The starting design was an antibody Fv set against a largely helical patch, and the loops beside it, on a restriction endonuclease PLD domain-containing protein from Mycoplasma ovis.

Target: MEDEVLVTSICTFLEEQEQELLNDRFREELKKSDRLEISVGFCSYESLRELEKLILQMNIKKVCVILGMYYFNGFPEPLHKFTLEMNERWMKAGIGEIRLVHAWKYHVKLYCFFRNNQIFSAIFGSPNLSFLTERPVNHKAQKEMACLIKEPKNSQVFQNI

Starting design: VH: EVQLVESGGGLVQPGGSLRLSCAASGFTLDDYSIHWVRQAPGKGLEWVAYIFTYIDSTDYADSVKGRFTISADTSKNTAYLQMNSLRAEDTAVYYCSRPKTPLTSVGYFAYWGQGTLVTVSS VL: DIQMTQSPSSLSASVGDRVTITCRASQAIDKYLAWYQQKPGKAPKLLIYAASKLQSGVPSRFSGSGSGTDFTLTISSLQPEDFATYYCQSSYKGATFGQGTKVEIK

Structure prediction before any mutation:
């Protein structure tokens, strides 16, 4: 199993241990990708802007973002307007879409990376998109963790999700 | 009607500098990336650089990194290629080009200018 | 980086001939490939995008096929105006052109 543990920030006031930043690894996996599928509960304006920048800069051909909690929890008006405008731009350009899950409360945080119509890695864990804009070193904030799953078609853990 | 018009080519000595312009009409630079592609006499097409102002992104071919700088003035709807430390192998017709669709850093180049010739010779 | 290799480098053909030009990518690029036609002294003209889709205003005798690493441009019945140089281009990650194929009158 080639699973790896990722953290949203390096904790500098604790004994150093092997820590790999989720932000750095997400960007590394995205760079190798031509398609991205994301499921998160919530997002921020800043994280969506950064995601769009990365997608366009890395020439990602298809993107799907699923937001799992806003249908039930309410969608703040400025963020909702921004998200609708971004979705419209993506759909018009043929590069992707942003979906709201309205049938279930959808708490899954999953980031799937594809190349040539095949998934080659996935990140699963607690982080929403805010990691894209977080500092790499955090002295006081909560640390969140995720697991990278290489070749998820072959992983029993990924198949059970 | 989408149009791209290059200007600023000419004869320059090795080590010299030159600035090319790509004036765009029929669309705004805010929505589309702009690319420079060059063609040495009798040779094929070589991608040189792009600018994509929507995401403040630029990139360069290894052959020109550190010597060429791409920029844009959105108020004039014009992209620029500043070429410094010119070499004989930079001699080429320089085209500016735009992808078919918006919101792509690299796409299918549907629109091209007429080209402007740069000759680097002593 | 993705490298694009065209075959042949040149060919001679007669009006009416069926002409095929191939392009090979150094890694899989799905269908993110374009074909261009260039006549002497002119800018390139987009013929085919997304490997097989015909650009507006391009005659139907032009067609493209392939995916992954191997791509083909076909001219079903060569016309006098089709004598030109043809380039493939990957749009998968960066912009990379093949070296060109010159189609000459026999």
């Amino acid at each position: 199993m080639e699973d790896e543990v990722l953290v949203t920030s390096i904790c500098t006031f604790l004994e150093e241990q092997e820590q790999e930043l989720l932000n750095d690894r997400f960007r590394e996996e995205l760079k190798k990708s031509d398609r991205l599928e994301i499921s998160v509960g919530f997002c921020s304006y800043e994280s969506l802007r950064e995601l769009e920048k990365l997608i366009l800069q890395m020439n990602i051909k298809k993107v799907c973002v699923i937001l799992g909690m806003y249908y039930f929890n309410g969608f703040p008006e400025p963020l909702h307007k921004f998200t609708l405008e971004m979705n419209e731009r993506w759909m018009k350009a043929g590069i992707g879409e942003i979906r709201l899950v309205h049938a279930w409360k959808y708490h899954v945080k999953l980031y799937c990376f594809f190349r040539n119509n095949q998934i080659f890695s996935a990140i699963f864990g607690s982080p929403n998109l805010s990691f894209l804009t977080e500092r790499p070193v955090n002295h006081k904030a909560q640390k969140e963790m995720a697991c990278l799953i290489k070749e998820p078609k072959n992983s029993q853990v990924f198949q059970n999700i | 009607e989408v149009q791209l018009v290059e200007s600023g080519g000419g004869l320059v000595q090795p080590g010299g500098s030159l600035r090319l312009s790509c004036a765009a009409s029929g669309f705004t630079l805010d929505d589309y990336s702009i690319h420079w592609v060059r063609q040495a006499p009798g040779k094929g097409l070589e991608w040189v650089a792009y600018i994509f102002t929507y995401i403040d992104s630029t990139d360069y071919a290894d052959s020109v990194k550190g010597r060429f700088t791409i920029s844009a003035d959105t108020s004039k709807n014009t992209a620029y290629l500043q070429m410094n430390s010119l070499r004989a192998e930079d001699t080429a017709v320089y085209y500016c080009s735009r992808p078919k669709t918006p919101l792509t850093s690299v796409g299918y180049f549907a629109y091209w200018g007429q080209g402007t010739l740069v000759t680097v010779s002593s | 980086d993705i490298q694009m290799t065209q075959s042949p480098s040149s060919l001679s053909a007669s009006v009416g001939d069926r002409v095929t030009i191939t392009c090979r990518a150094s890694q899989a690029i799905d269908k993110y490939l374009a074909w261009y036609q260039q006549k002497p002294g002119k800018a390139p003209k987009l013929l085919i995008y997304a490997a097989s889709k015909l650009q507006s205003g391009v005659p139907s005798r032009f067609s493209g096929s392939g995916s992954g690493t191997d791509f083909t441009l076909t001219i079903s019945s060569l016309q006098p105006e089709d004598f030109a140089t043809y380039y493939c281009q990957s749009s998968y990650k960066g912009a990379t052109f093949g070296q060109g194929t010159k189609v000459e009158i026999k």

Antibody residues carry H: or L: for the heavy or light chain and are numbered sequentially along each; target residues have no prefix. All structures and binding changes here were computed, and none was observed experimentally.

CDR-H2 and CDR-H3 gathered around the target's Leu56, with H:Tyr54 reaching to Glu52 and Arg89. Alongside them, CDR-L3 hydrogen-bonded to Asp34 and, through its own backbone, to Asn59 and Lys61.

## Design 1: H:L103G

H:L103G removed a CDR-H3 side chain that lay against Leu56, Arg89 and Ala93. With glycine present, the antibody's hold was predicted to loosen sharply. No reliable pose emerged, but lost nonpolar contact and a floppier loop were plausible causes.

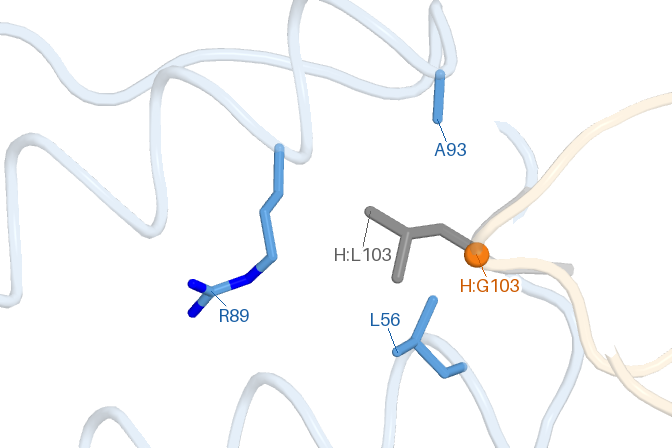
H:L103G is shown with the old side chain in gray, the new residue in orange, and target Leu56, Arg89 and Ala93 in blue. Dashes in these pictures mark polar contacts in a single prediction; the text counts only contacts that most of the models share.

## Design 2: H:T104D

Next door, H:T104D put a carboxylate where threonine only grazed Asn59. The prediction flagged a large affinity loss. The binding mode was uncertain, and so faint an original contact did not explain the cost.

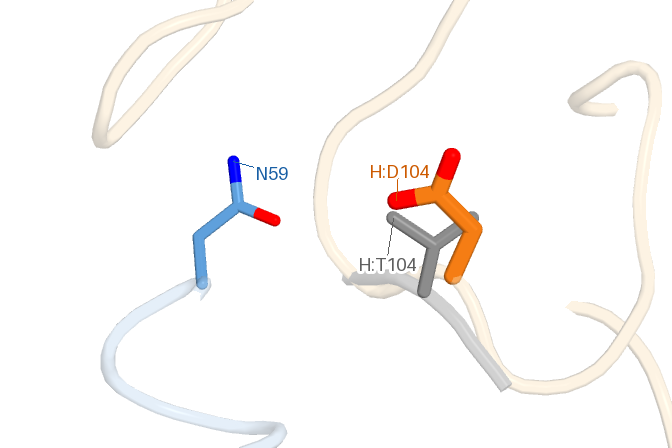
H:T104D is overlaid on the earlier pose beside target Asn59.

## Design 3: H:Y54F, H:S105L, L:Y32K

H:Y54F altered the tyrosine bonded to Glu52 and Arg89, H:S105L replaced a serine bonded to the Leu56 backbone, and L:Y32K replaced a ring resting on Lys61. As for this trio, modelled binding ended up far worse. The antibody could not be placed with confidence. Lost hydroxyls or a positive charge beside Lys61 could each have contributed.

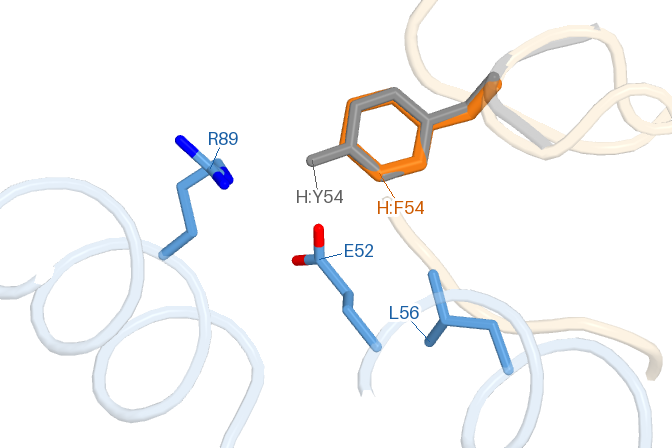
H:Y54F is overlaid on the earlier pose with target Glu52, Leu56 and Arg89.

## Design 4: H:S105K

H:S105K changed only the CDR-H3 serine that bonded to the Leu56 backbone. Once lysine was there, the computed grip weakened greatly. No dependable pose resulted; I suspect a long, charged chain could not substitute for a small hydroxyl so near the target's main chain.

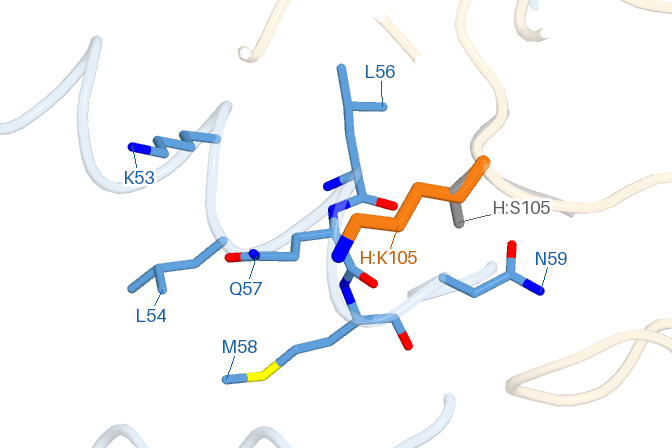
H:S105K is overlaid on the earlier pose near target Lys53, Leu56, Gln57 and Asn59.

## Design 5: H:S57T, H:S105N, L:I29R

H:S105N revisited that serine, together with H:S57T at a residue brushing Gln57 and L:I29R at one with no lasting target contact. The combination was flagged for a steep drop in predicted affinity, with its geometry unresolved. Asparagine may have failed to reproduce the serine's hydrogen bond, though the other mutations could also have been responsible.

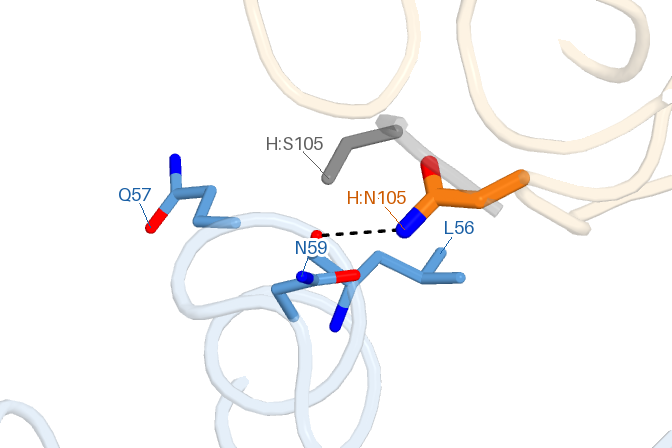
H:S105N appears with target Leu56, Gln57 and Asn59.

## Design 6: H:Y54Q

H:Y54Q replaced the CDR-H2 tyrosine that leaned on Glu52 and Leu56 while hydrogen-bonding to Glu52 and Arg89. The antibody ended up binding much worse in the model, without a trustworthy pose. Glutamine can form hydrogen bonds, but presumably lacked the ring's reach and flat packing surface.

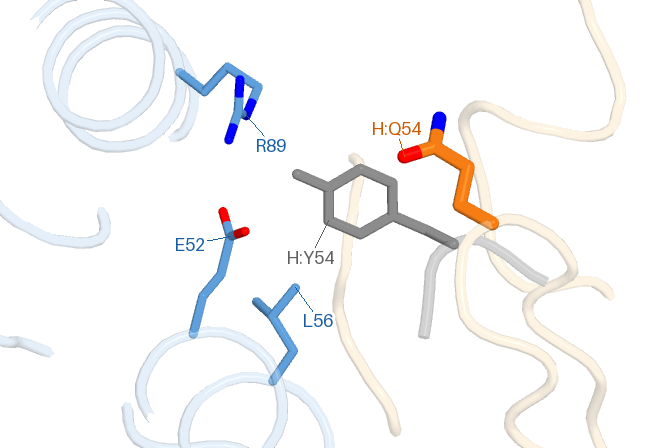
H:Y54Q is overlaid on the earlier pose among target Glu52, Leu56 and Arg89.

## Design 7: H:I55V, L:Y32L, L:S91I

H:I55V shortened a side chain nestled against Lys53, Leu56 and Gln57. L:Y32L removed the ring on Lys61, and L:S91I enlarged a residue whose backbone bonded to Asn59 and Lys61. With all three present, the hold was expected to slacken severely. No clear pose was available to distinguish lost packing from crowding at CDR-L3.

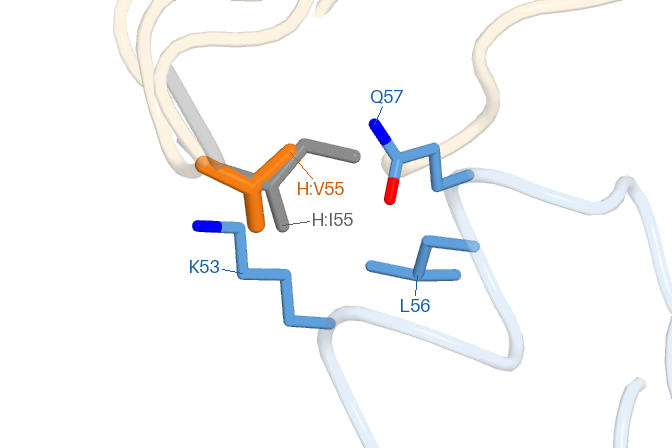
H:I55V is overlaid on the earlier pose with target Lys53, Leu56 and Gln57.

## Design 8: H:T104Y

H:T104Y placed a large ring at the threonine that skimmed Asn59. The calculation flagged a major affinity loss and left the pose in doubt. Since aspartate also fared badly, threonine may have mattered mainly for the shape of CDR-H3.

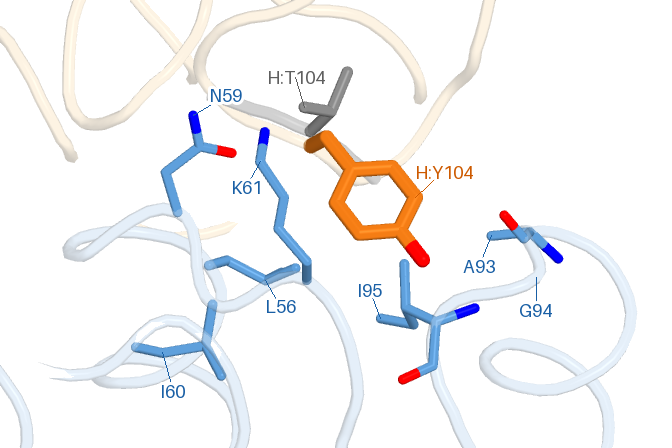
H:T104Y is overlaid on the earlier pose near target Leu56, Asn59, Lys61 and Ile95.

## Design 9: H:I55L

H:I55L merely moved a branch in the side chain touching Lys53, Leu56 and Gln57. As for this isomer, predicted binding was far poorer, so the start remained the working design. There was no convincing pose, but with size and hydrophobicity conserved, shape was the likely issue.

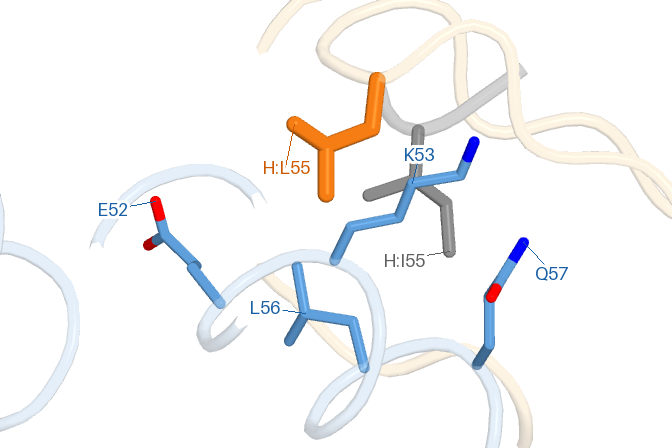
H:I55L appears with target Glu52, Lys53, Leu56 and Gln57.

## Design 10: H:L29F

H:L29F enlarged a CDR-H1 residue that had no persistent contact with the target. Provided phenylalanine was present, the hold was predicted to tighten, and this became the working design. The new ring did not engage the target either, but H:Tyr54 gained a backbone hydrogen bond to Arg49. Perhaps fuller packing within the antibody adjusted the neighbouring CDR-H2.

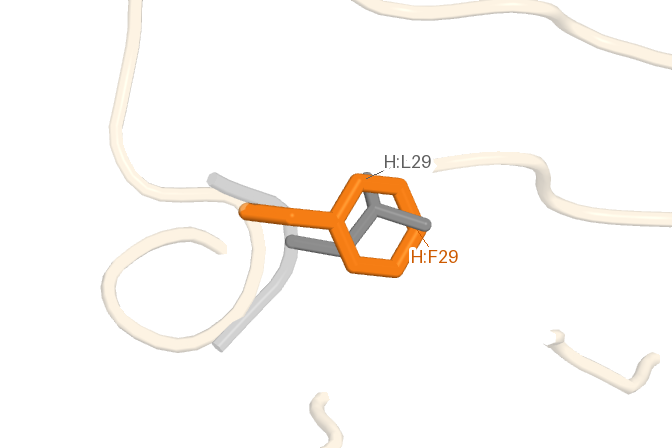
H:L29F is shown with no target residue close enough to draw.

## Design 11: H:P102Y, H:L103I, L:G94E

H:P102Y replaced a proline just reaching Ala93, H:L103I reshaped the leucine on Leu56, Arg89 and Ala93, and L:G94E changed a residue without a regular target partner. The set was flagged for a predicted affinity gain, and all three were carried forward.

H:Tyr102 now lay against Arg89, Lys92 and Ala93, while H:Ile103 kept Arg89 and Ala93. L:Glu94 found no steady partner, although L:Tyr92 gained a backbone hydrogen bond to Lys61. A ring covering the aliphatic stems of arginine and lysine was an attractive explanation, but no mutation was tested alone.

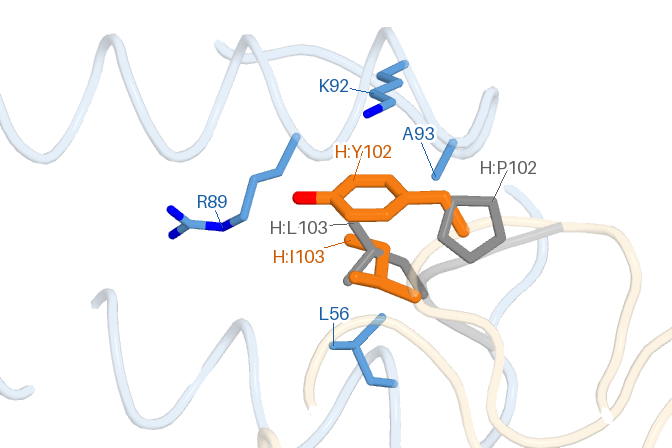
H:L103I and H:P102Y appear with target Leu56, Arg89, Lys92 and Ala93.

## Design 12: H:S57Y

H:S57Y enlarged the CDR-H2 serine that scarcely met the target's Gln57. Here the antibody ended up binding better in the prediction, and the mutation joined the working design. Tyrosine settled against Gln57, probably covering surface that serine was too short to reach.

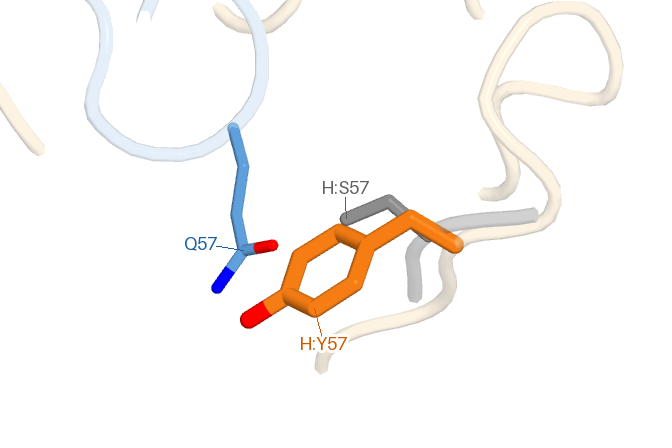
H:S57Y appears beside target Gln57.

## Design 13: H:F52L, H:T104I, L:D30N

H:F52L removed a ring lying on Leu56, H:T104I changed a threonine by now without steady target contact, and L:D30N neutralized an aspartate glancing off Asn116. With these in place, the modelled hold loosened drastically, and the working design stood. No credible pose emerged. Thinner cover over Leu56 or a disturbed CDR-H3 could have been to blame.

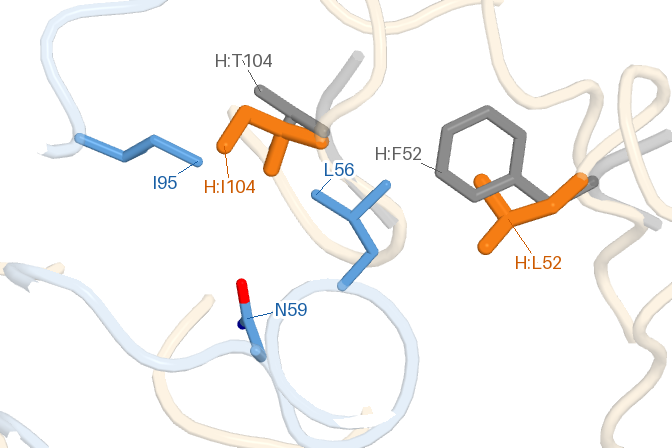
H:T104I and H:F52L are overlaid on the earlier pose with target Leu56, Asn59 and Ile95.

## Design 14: H:Y57H, H:T101K, H:S105G

H:Y57H swapped the ring on Gln57, H:T101K replaced a threonine lightly touching Ala93, and H:S105G deleted the hydroxyl bonded to the Leu56 backbone. The prediction flagged a large affinity loss, and none was kept. Histidine still rested on Gln57, lysine made no stable contact, and glycine only brushed Leu56. The missing hydrogen bond fitted the other H:Ser105 results, though its effect was not isolated here.

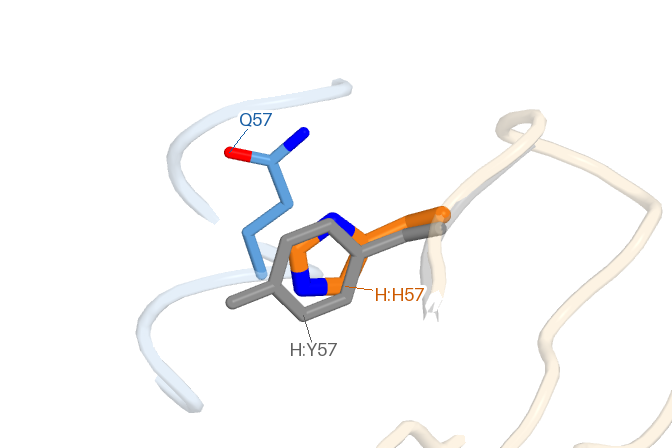
H:Y57H appears beside target Gln57.

## The final design and what the target favors

The best was design 12, carrying H:L29F, H:S57Y, H:P102Y, H:L103I and L:G94E. It was predicted to bind far better than the start, with moderate confidence in its interface.

Final design: VH: EVQLVESGGGLVQPGGSLRLSCAASGFTFDDYSIHWVRQAPGKGLEWVAYIFTYIDYTDYADSVKGRFTISADTSKNTAYLQMNSLRAEDTAVYYCSRPKTYITSVGYFAYWGQGTLVTVSS VL: DIQMTQSPSSLSASVGDRVTITCRASQAIDKYLAWYQQKPGKAPKLLIYAASKLQSGVPSRFSGSGSGTDFTLTISSLQPEDFATYYCQSSYKEATFGQGTKVEIK

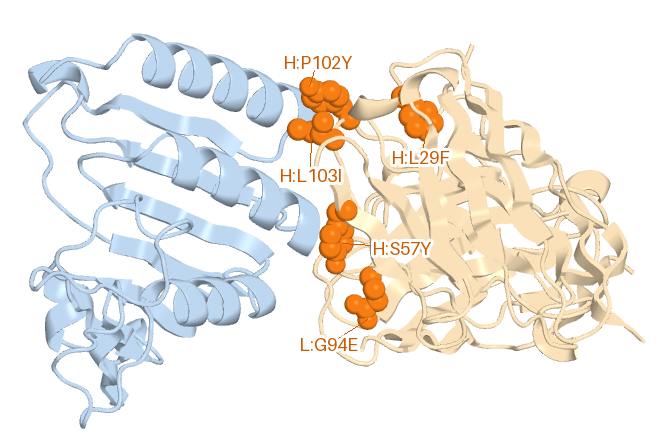
The whole final complex shows the target in pale blue, the antibody in pale orange, and side chains differing from the start as orange spheres.

In the final model, H:Ile103 lay against Leu56 rather than Arg89 and Ala93, and the added backbone bonds to Arg49 and Lys61 were absent, so I would treat those details as tentative.

The predictions favored a nonpolar surround for Leu56, built from H:Phe52, H:Tyr54, H:Ile55 and an aliphatic residue at H:103. Hydrogen bonds flanked it, from H:Tyr54 to Glu52 and Arg89 and from the small H:Ser105 to the Leu56 backbone. The light chain held the adjoining surface, with L:Tyr32 on Lys61, L:Tyr92 on Asp34 and the CDR-L3 backbone bonded to Asn59.

Predicted gains came with aromatic residues outside that centre: tyrosine at H:57, phenylalanine at H:29 and, as part of a group, tyrosine at H:102. The predictions argued against stripping the H:103 side chain or replacing H:Tyr54, H:Ile55, H:Thr104 or H:Ser105; at H:55, even leucine was too great a change.